# Sequential swaps in a nanobody against a TubC N-terminal docking domain-containing protein

Target, the TubC N-terminal docking domain-containing protein from Diaphorobacter: MTAAAILETLRDAGLQLNLTSEHTIKVKPATLLNDELRTLIRSHKDELAKLLEAEIDAHERGLDVWKEQTRWRERSTSYYMHHIGCADCIAAGRGAGYGERCAAGAGLWTVYQQASAKGAGC

Starting binder, a nanobody numbered sequentially along the chain: EVQLVESGGGTVQPGGSLRLSCEVSGTGSYILSMGWDRQAPGKQRELVATIYSDGTINYADSVKGRFAISRDKDKNTVYLEMNNLKPEDTAVYYCDVELLDSGGELLLYSWGQGTQVTVSS

Predicted starting complex, target first:
């Protein structure tokens, strides 16, 4: 029986398992445990801990991706909201010979370009 | 916070004996069981011996008659006396505990960092 199948069996029984430290698994509620389930957890605790750790890492990776996408969205919004309301920046966006962005717009443009280069879109 | 400290490991010749100790500290919880498991390089972790709060004891078949588990109730310490040691007993030995919190709602499964036992001539 794989560690994944064991974890699914435990969760289907209504149990929550959490890795609270490198060497400790917390299980609740204790009222749903019987001798068979307790033995199953004890016999596979190392494998269950590794699986629970992998789930935490995967969740944190997903949060990191979401945070980067949100930051890029915020920088894009800041740039565009300034741009559409600033005549100097609108003109500068038309090309050479149309003048320069205002100081605030130039700063926002630089930050937007840096974020776009790192995040390469969504 | 629960801490488990194993000691008593070392290197012995085949047929030799060792006594492992594990002291459990930092509990505010009720101990349901204490025990030992082991892991040899490249192998799966194996339960070796367990002593329950009611005094019931279980051994793996591979160690029956050679190993003896015992507990000092006053000190929350578990011992494993290992006799007639064989090369196949070479492994890292981990102390483990099963704890019930004071409210009876949570079970904790916790284990130590391990102590090395090496049986070689």
């Amino acid at each position: 029986m794989t560690a994944a199948a064991i974890l699914e069996t435990l969760r289907d029984a209504g149990l929550q398992l959490n890795l609270t430290s490198e060497h400790t698994i917390k299980v609740k509620p204790a009222t749903l445990l019987n001798d068979e389930l307790r033995t199953l957890i004890r016999s596979h605790k190392d494998e269950l801990a590794k699986l629970l750790e992998a789930e935490i890492d995967a969740h944190e990776r997903g949060l990191d991706v979401w945070k980067e996408q949100t930051r890029w969205r915020e920088r894009s919004t800041s740039y565009y909201m300034h741009h559409i309301g600033c005549a100097d920046c609108i003109a500068a966006g038309r090309g050479a010979g149309y003048g320069e962005r205002c100081a605030a717009g130039a700063g926002l443009w630089t930050v937007y370009q840096q974020a776009s280069a790192k995040g390469a879109g969504c | 916070e629960v801490q488990l400290v194993e000691s008593g490991g070392g290197t012995v010749q085949p047929g030799g004996s060792l006594r492992l100790s594990c002291e459990v500290s930092g509990t505010g919880s009720y101990i349901l069981s204490m025990g030992w498991d082991r892991q040899a390089p490249g192998k799966q972790r194996e339960l070796v011996a367990t002593i329950y709060s009611d005094g019931t004891i279980n051994y793996a078949d591979s160690v029956k008659g050679r190993f003896a588990i015992s507990r000092d109730k006053d000190k929350n310490t578990v011992y494993l006396e290992m006799n007639n040691l064989k090369p196949e007993d070479t492994a890292v030995y981990y102390c483990d505990v099963e704890l019930l919190d004071s409210g009876g709602e949570l079970l904790l499964y916790s284990w130590g960092q391990g102590t090395q036992v090496t049986v070689s001539s």

Every structure and every outcome below is a structure prediction model's view of the interface, not a laboratory measurement.

## S33T

The first candidate changes one CDR1 residue of the binder. Ser33 sits near the target's helical Arg42 but makes little contact with it.

The thing to know about S33T is that it is predicted to strengthen the interaction with the target. Thr33 now packs against Arg42, and the binder's Leu107 shifts its packing from the target's Ala30 to Arg38. The likely reason is size: threonine keeps the hydroxyl and adds a methyl group that can reach the arginine. S33T is carried forward.

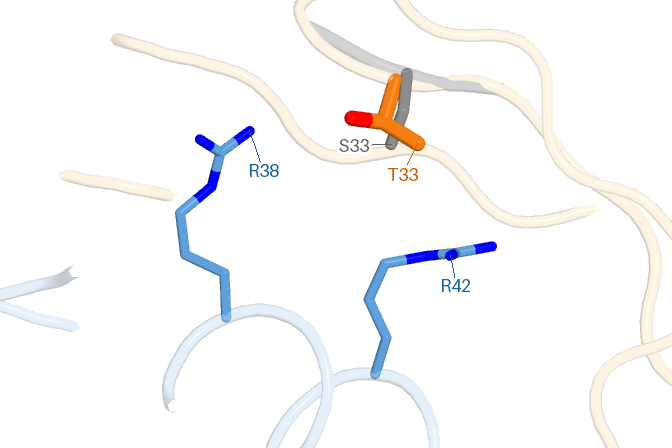
Close-up of S33T near target residues Arg38 and Arg42, with the old side chain in gray, the new one in orange and the target's residues in blue. Only one of the repeated predictions is pictured each time, with dashes for its possible hydrogen bonds; the description keeps to bonds found in a majority of the models.

## L32Y/E105L

This candidate pairs a CDR1 swap with a CDR3 swap. In the best design so far, Leu32 only grazes the target's Arg38, while Glu105 forms a backbone-backbone hydrogen bond with the target's Ala30.

Swapping in L32Y/E105L is predicted to leave the binder a weaker binder of the target. Tyr32 does pack on Arg38, and Leu105 keeps the backbone pairing with Ala30. Elsewhere, some contacts appear and others vanish, including the packing of the binder's Glu98 and Leu107 on Arg38. The contacts don't settle the cause, and the two swaps can't be separated. Neither is kept.

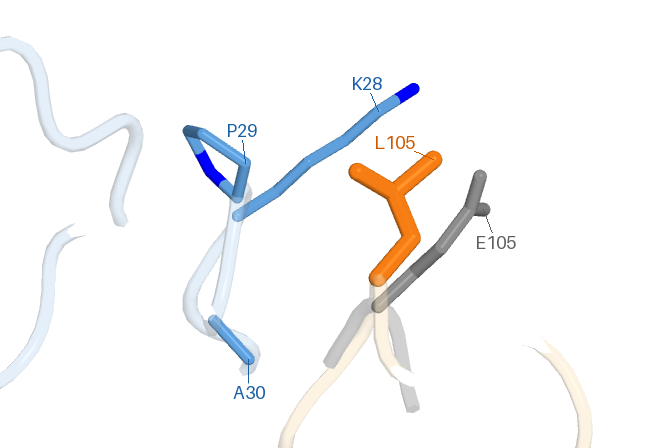
Close-up of E105L with target residues Lys28, Pro29 and Ala30.

## T33I/E98P

Here Thr33 of CDR1 and Glu98 of CDR3 change together. Thr33 packs on the target's Arg42; Glu98 packs on Arg38 and forms a salt bridge with it.

Introducing T33I/E98P into the binder is predicted to lower its affinity for the target by a large margin. The model no longer places the binder reliably, so no new contacts can be read for either residue. Proline has no charge to offer Arg38, which may contribute, but the pair doesn't show which swap does the damage. The best design so far stays as it was.

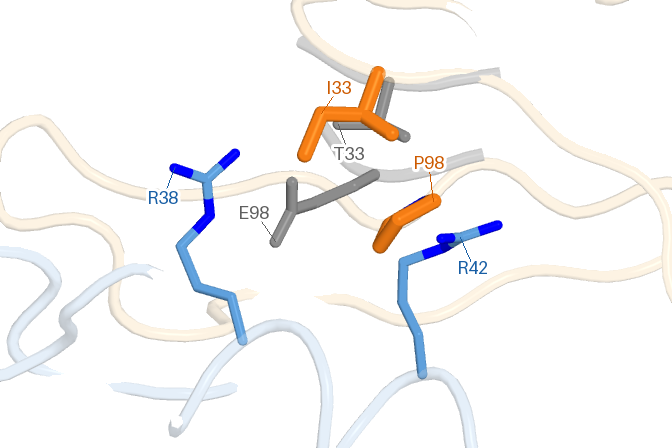
Close-up of E98P and T33I, laid onto the earlier design's pose, with target residues Arg38 and Arg42.

## L106W

Leu106, in CDR3, packs on the target's Lys26 and Lys28, both in a strand. This candidate replaces it with tryptophan.

The thing to know about L106W is that its predicted effect is to strengthen the interaction with the target. Trp106 covers more ground, packing on Asn18, Lys26, Val27 and Lys28, and the neighboring Glu105 of the binder gains a salt bridge with Lys28. A broad aromatic surface probably covers the lysines' carbon chains better than leucine does. L106W joins S33T in the best design so far.

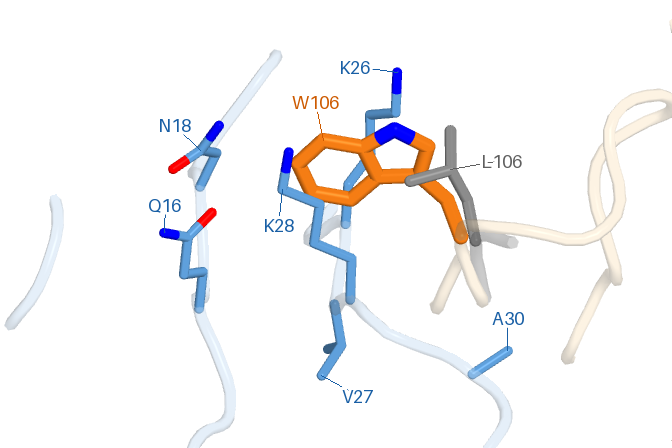
Close-up of L106W with target residues Gln16, Asn18, Lys26, Val27, Lys28 and Ala30.

## E98K

This candidate returns to Glu98 alone, reversing its charge. The glutamate packs on the target's Arg38 and forms a salt bridge with it.

Swapping in E98K is predicted to leave the binder a far weaker binder of the target. The model finds no dependable placement, so the new lysine's contacts are unknown. The probable reason is charge: a positive side chain would face a positive arginine where a negative one used to pair with it. The swap is dropped.

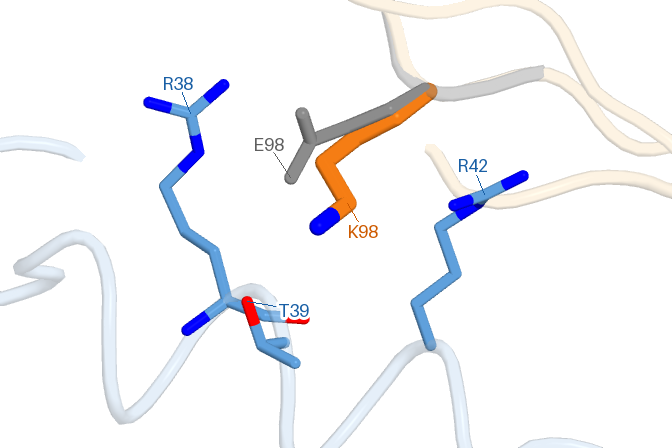
Close-up of E98K, laid onto the earlier design's pose, with target residues Arg38, Thr39 and Arg42.

## E98Q/W106T

Two CDR3 positions change at once. Glu98 has its salt bridge and packing with the target's Arg38, and Trp106 packs across Asn18, Lys26, Val27 and Lys28.

Introducing E98Q/W106T into the binder is predicted to lower its affinity for the target. The side chain of Gln98 still packs on Arg38 and hydrogen-bonds to its backbone, but the salt bridge is gone. Thr106 touches only Lys26 and Lys28. Lost charge at one site and lost aromatic surface at the other could both matter; the pair can't apportion the blame. Neither swap is carried forward.

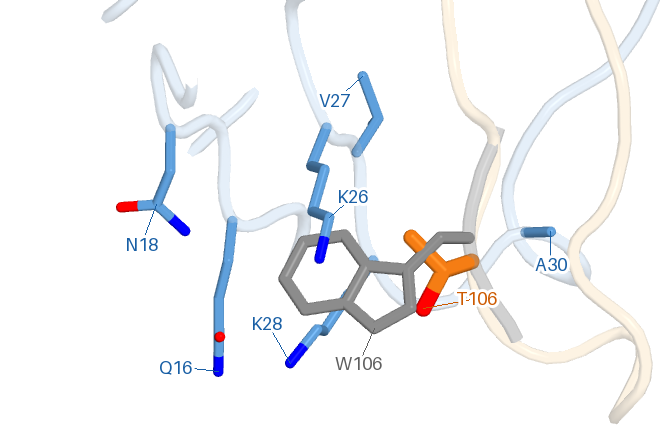
Close-up of W106T with target residues Gln16, Asn18, Lys26, Val27, Lys28 and Ala30.

## S110G

Ser110, late in CDR3, uses its side chain to hydrogen-bond to the backbone of the target's His23 and to Thr24, and it also packs on Thr24. Glycine removes that side chain.

The thing to know about S110G is that it is predicted to weaken the interaction with the target greatly. The binder shifts on the target: Gly110 now makes a backbone hydrogen bond to Lys45, and the binder's Asp96 loses its salt bridge with that lysine. The missing hydroxyl is a plausible cause, since glycine can't replace its hydrogen bonds. Ser110 stays.

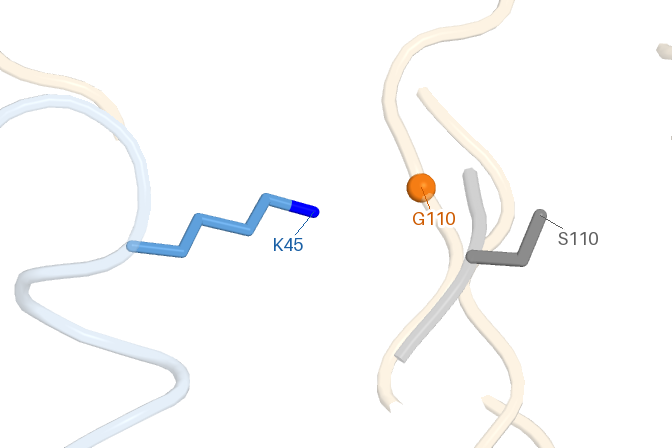
Close-up of S110G, with the old binder laid onto the new pose, and target residue Lys45.

## L107D

Leu107, in CDR3, pairs backbone to backbone with the target's Val27, while packing on Leu33 and Arg38. This candidate puts an aspartate there.

Swapping in L107D is predicted to leave the binder a far weaker binder of the target. Asp107 keeps the backbone pairing and the packing on Leu33, and even gains a salt bridge with Arg38. The binder's Thr50, in CDR2, loses its contacts with Arg42. Placing a charge beside nonpolar Leu33 probably costs more than the new salt bridge returns. Leu107 is retained.

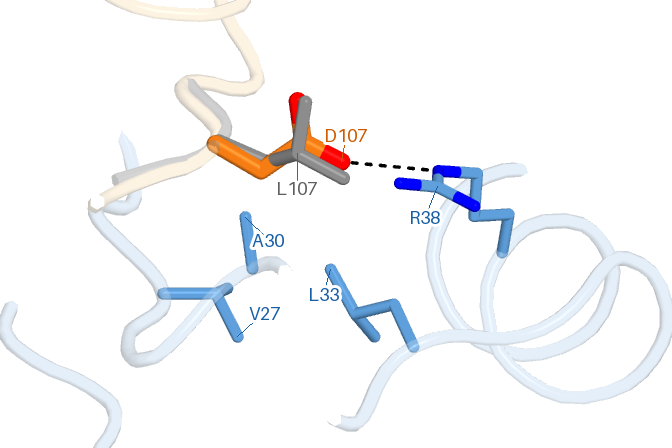
Close-up of L107D with target residues Val27, Ala30, Leu33 and Arg38.

## E98D

Glu98 is tested again, this time with its charge preserved. It still packs on and forms a salt bridge with the target's Arg38, and aspartate is the same acid with a shorter side chain.

Introducing E98D into the binder is predicted to lower its affinity for the target sharply. Asp98 keeps the salt bridge but no longer packs on Arg38, and the binder's Thr50 stops packing on Arg42. Length is the likely issue: the shorter side chain offers less surface to the arginine. The best design so far is unchanged.

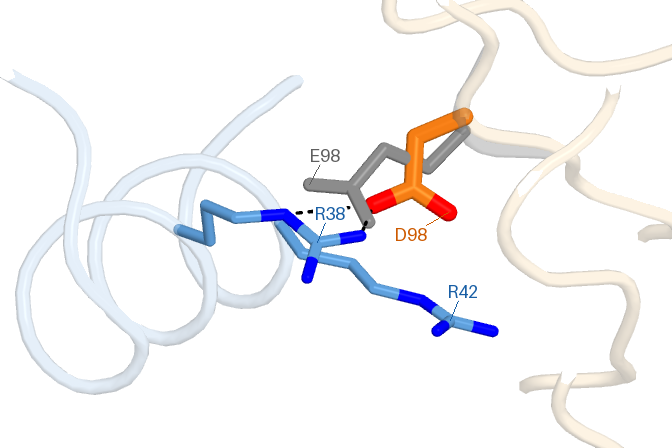
Close-up of E98D with target residues Arg38 and Arg42.

## W106Y/Y109L

This candidate changes two CDR3 aromatics. Trp106 packs on the target's Asn18, Lys26, Val27 and Lys28. Tyr109 pairs backbone to backbone with Ile25 and packs on Val27, Ile41 and Arg42.

The thing to know about W106Y/Y109L is that it is predicted to leave the interaction with the target about the same. Tyr106 packs on Lys26 and Lys28 only, and the binder's Glu105 loses its salt bridge with Lys28. Leu109 keeps the backbone pairing and packs on Ile41, Arg42 and Lys45. Both replacements retain sizable side chains, which may explain the small net change, though opposing effects could also cancel. Neither swap is adopted.

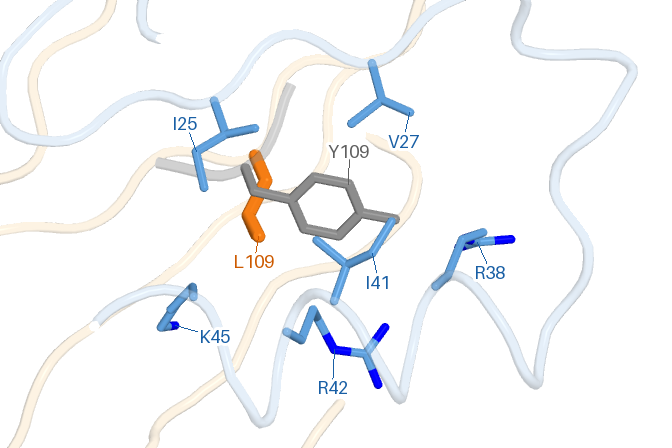
Close-up of Y109L with target residues Ile25, Val27, Arg38, Ile41, Arg42 and Lys45.

## D96L

Asp96, in CDR3, forms salt bridges with the target's Arg42 and Lys45 and packs on Lys45. Leucine removes the charge.

Swapping in D96L is predicted to leave the binder a far weaker binder of the target. Leu96 packs on Arg42 but forms no salt bridge, and the binder's Asp37 moves its own from Lys45 to Arg42. Losing a negative charge beside two positive residues is the likely reason. Asp96 stays.

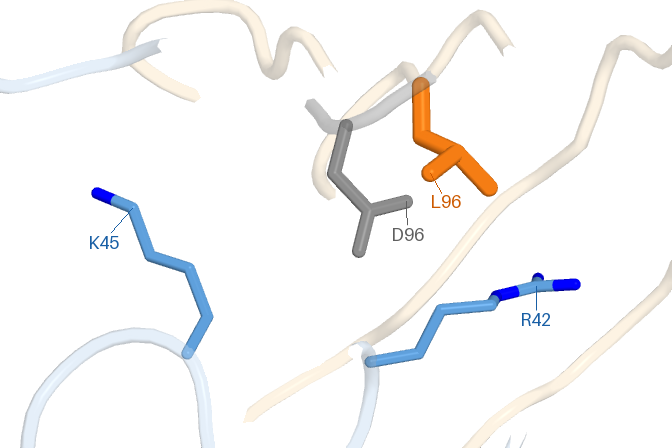
Close-up of D96L with target residues Arg42 and Lys45.

## L108G

Leu108, in CDR3, packs on the target's Lys26. Glycine takes away its whole side chain.

Introducing L108G into the binder is predicted to lower its affinity for the target by a wide margin. The binder settles in a different pose, where Gly108 has no lasting contact with the target. Loss of nonpolar surface, perhaps with a more flexible loop, could account for this. The swap is not kept.

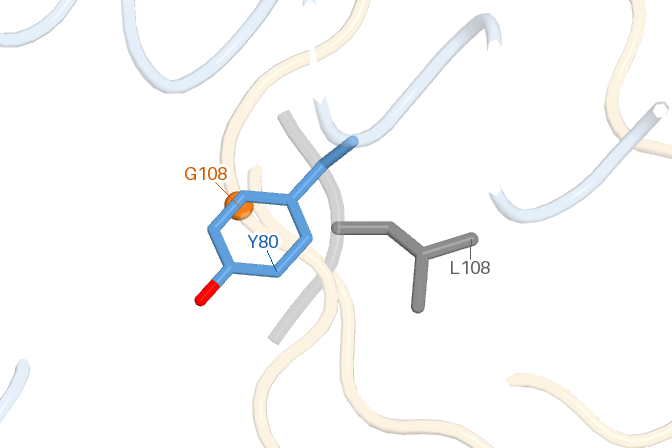
Close-up of L108G, with the old binder laid onto the new pose, and target residue Tyr80.

## Y109H

Tyr109 is now changed alone. It has its backbone pairing with the target's Ile25 and packs on Val27, Ile41 and Arg42.

The thing to know about Y109H is that it is predicted to weaken the interaction with the target severely. His109 keeps the backbone pairing but packs only on Ile41, and packing by the binder's Arg45, Leu47 and Thr50 also thins out. Histidine is smaller and more polar than tyrosine, which probably suits this partly nonpolar site less well. Tyr109 remains.

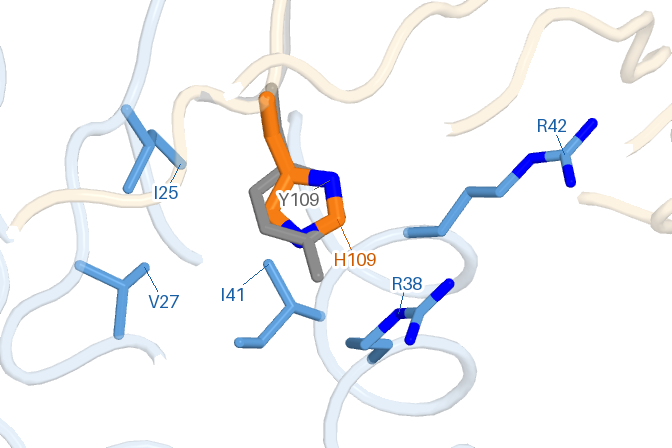
Close-up of Y109H with target residues Ile25, Val27, Arg38, Ile41 and Arg42.

## G104P/S110P

Two prolines enter CDR3 together. Gly104 hardly meets the target's Ala30, whereas the side chain of Ser110 hydrogen-bonds to Thr24 and the backbone of His23, and packs on Thr24.

Swapping in G104P/S110P is predicted to leave the binder a far weaker binder of the target. No trustworthy placement emerges, so neither proline's contacts can be described. Proline lacks serine's hydroxyl and stiffens the backbone, so either position could be at fault. Both swaps are dropped.

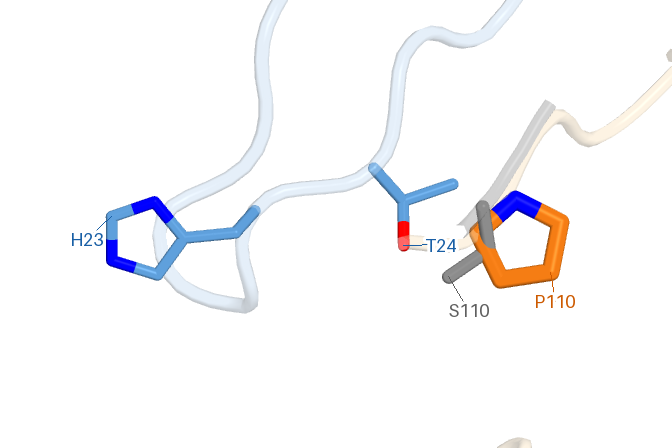
Close-up of S110P with target residues His23 and Thr24.

## Y109G

At Tyr109, with the same backbone pairing to the target's Ile25 and packing on Val27, Ile41 and Arg42, this candidate removes the side chain entirely.

Introducing Y109G into the binder is predicted to lower its affinity for the target drastically. The pose shifts, the pairing with Ile25 disappears, and Gly109 only brushes His23. The binder's Leu47 also loses its packing on Arg42 and Ser43. The missing bulk is the simplest explanation. Tyr109 is kept.

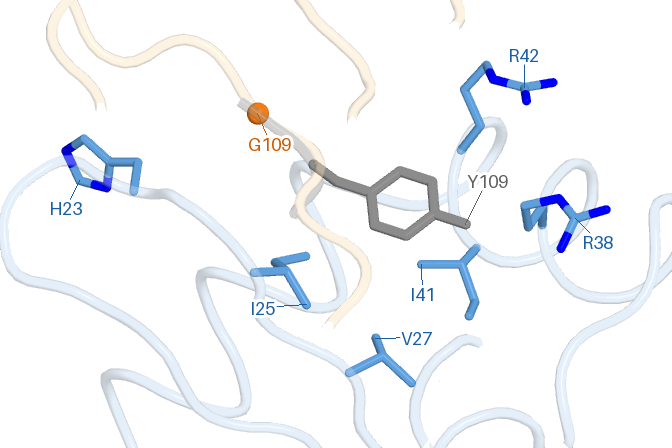
Close-up of Y109G with target residues His23, Ile25, Val27, Arg38, Ile41 and Arg42.

## L100G/W106F

Both swaps lie in CDR3. Leu100 makes only marginal contact with the target's Ala30; Trp106 packs on Asn18, Lys26, Val27 and Lys28.

The thing to know about L100G/W106F is that it is predicted to strengthen the interaction with the target. Gly100 makes no stable contact. Phe106 packs on Lys26 and Lys28, while the binder's Glu105 gives up its salt bridge with Lys28 and Leu108 adds packing on Thr24. Phenylalanine preserves an aromatic face for the lysines, but the contacts don't explain the gain, nor which swap provides it. Both are carried forward.

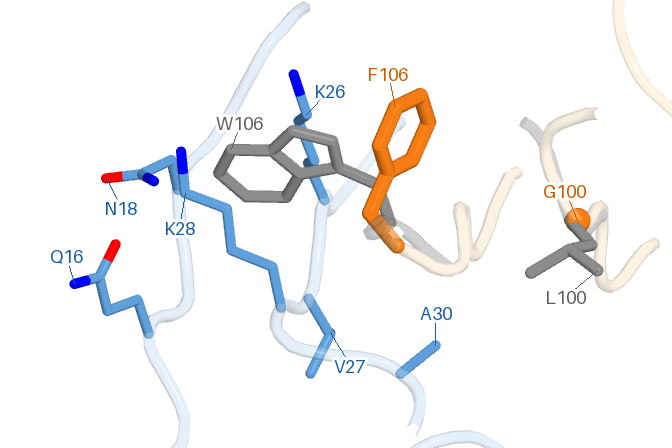
Close-up of W106F and L100G with target residues Gln16, Asn18, Lys26, Val27, Lys28 and Ala30.

## Y109D

The last candidate gives position 109 a negative charge. Tyr109 still pairs with the target's Ile25 through the backbone and packs on Val27, Ile41 and Arg42.

Swapping in Y109D is predicted to leave the binder a far weaker binder of the target. The pose is different: Asp109 packs on Lys26 and Lys28, forms a salt bridge with Lys26, and pairs through its backbone with Val27 and Ala30. A small, charged residue probably can't replace tyrosine's packing in the original site. The swap is rejected.

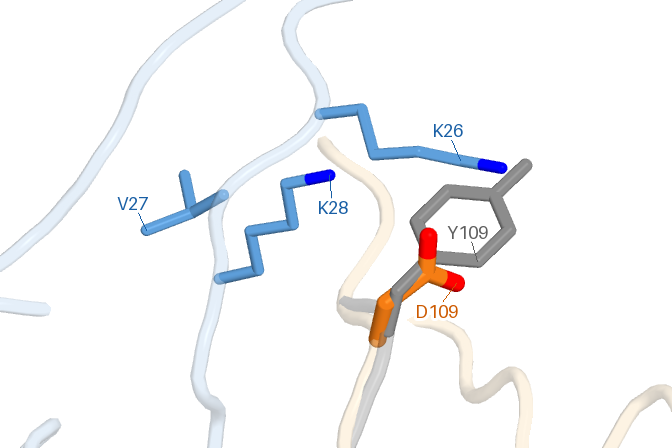
Close-up of Y109D, with the old binder laid onto the new pose, and target residues Lys26, Val27 and Lys28.

## The final design

The overall best design is the one carrying S33T, L100G and L106F relative to the start, and it is predicted to bind far better than the starting nanobody.

Final binder: EVQLVESGGGTVQPGGSLRLSCEVSGTGSYILTMGWDRQAPGKQRELVATIYSDGTINYADSVKGRFAISRDKDKNTVYLEMNNLKPEDTAVYYCDVELGDSGGEFLLYSWGQGTQVTVSS

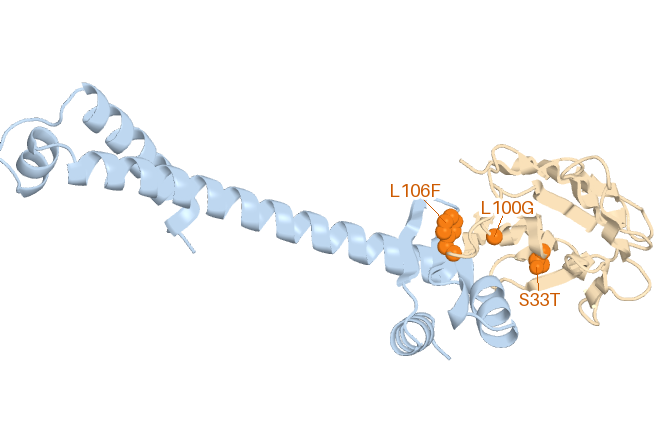
The whole final complex, with the target in pale blue, the binder in pale orange, and the side chains that differ from the start as orange spheres.

## What this target wants from a binder

The predictions favor acids facing the target's positive helix. Position 98 favors glutamate: aspartate and lysine each fare far worse alone, and glutamine fares worse in a pair. Asp96, near Arg42 and Lys45, doesn't tolerate leucine.

The rest of CDR3 lies along the target's strand. Position 106 favors a broad aromatic: tryptophan beats leucine alone, while phenylalanine and tyrosine are seen only in pairs. Position 107 favors leucine over aspartate, and 108 favors leucine over glycine. Position 109 favors tyrosine; histidine, glycine and aspartate all fare far worse, while leucine may be tolerated, having held level in a pair. Position 110 favors serine, whose hydroxyl reaches His23 and Thr24.

In CDR1, threonine at 33 is favored over serine for its packing on Arg42. What to avoid is a positive charge facing Arg38, an acid at 107 or 109, and glycine at 108, 109 or 110. Prolines at 98, or at 104 and 110, appear only in pairs that fare far worse, so they are best treated with caution. The binder's Asp37, Leu47 and Trp111 also contact the target, but no swap tests them.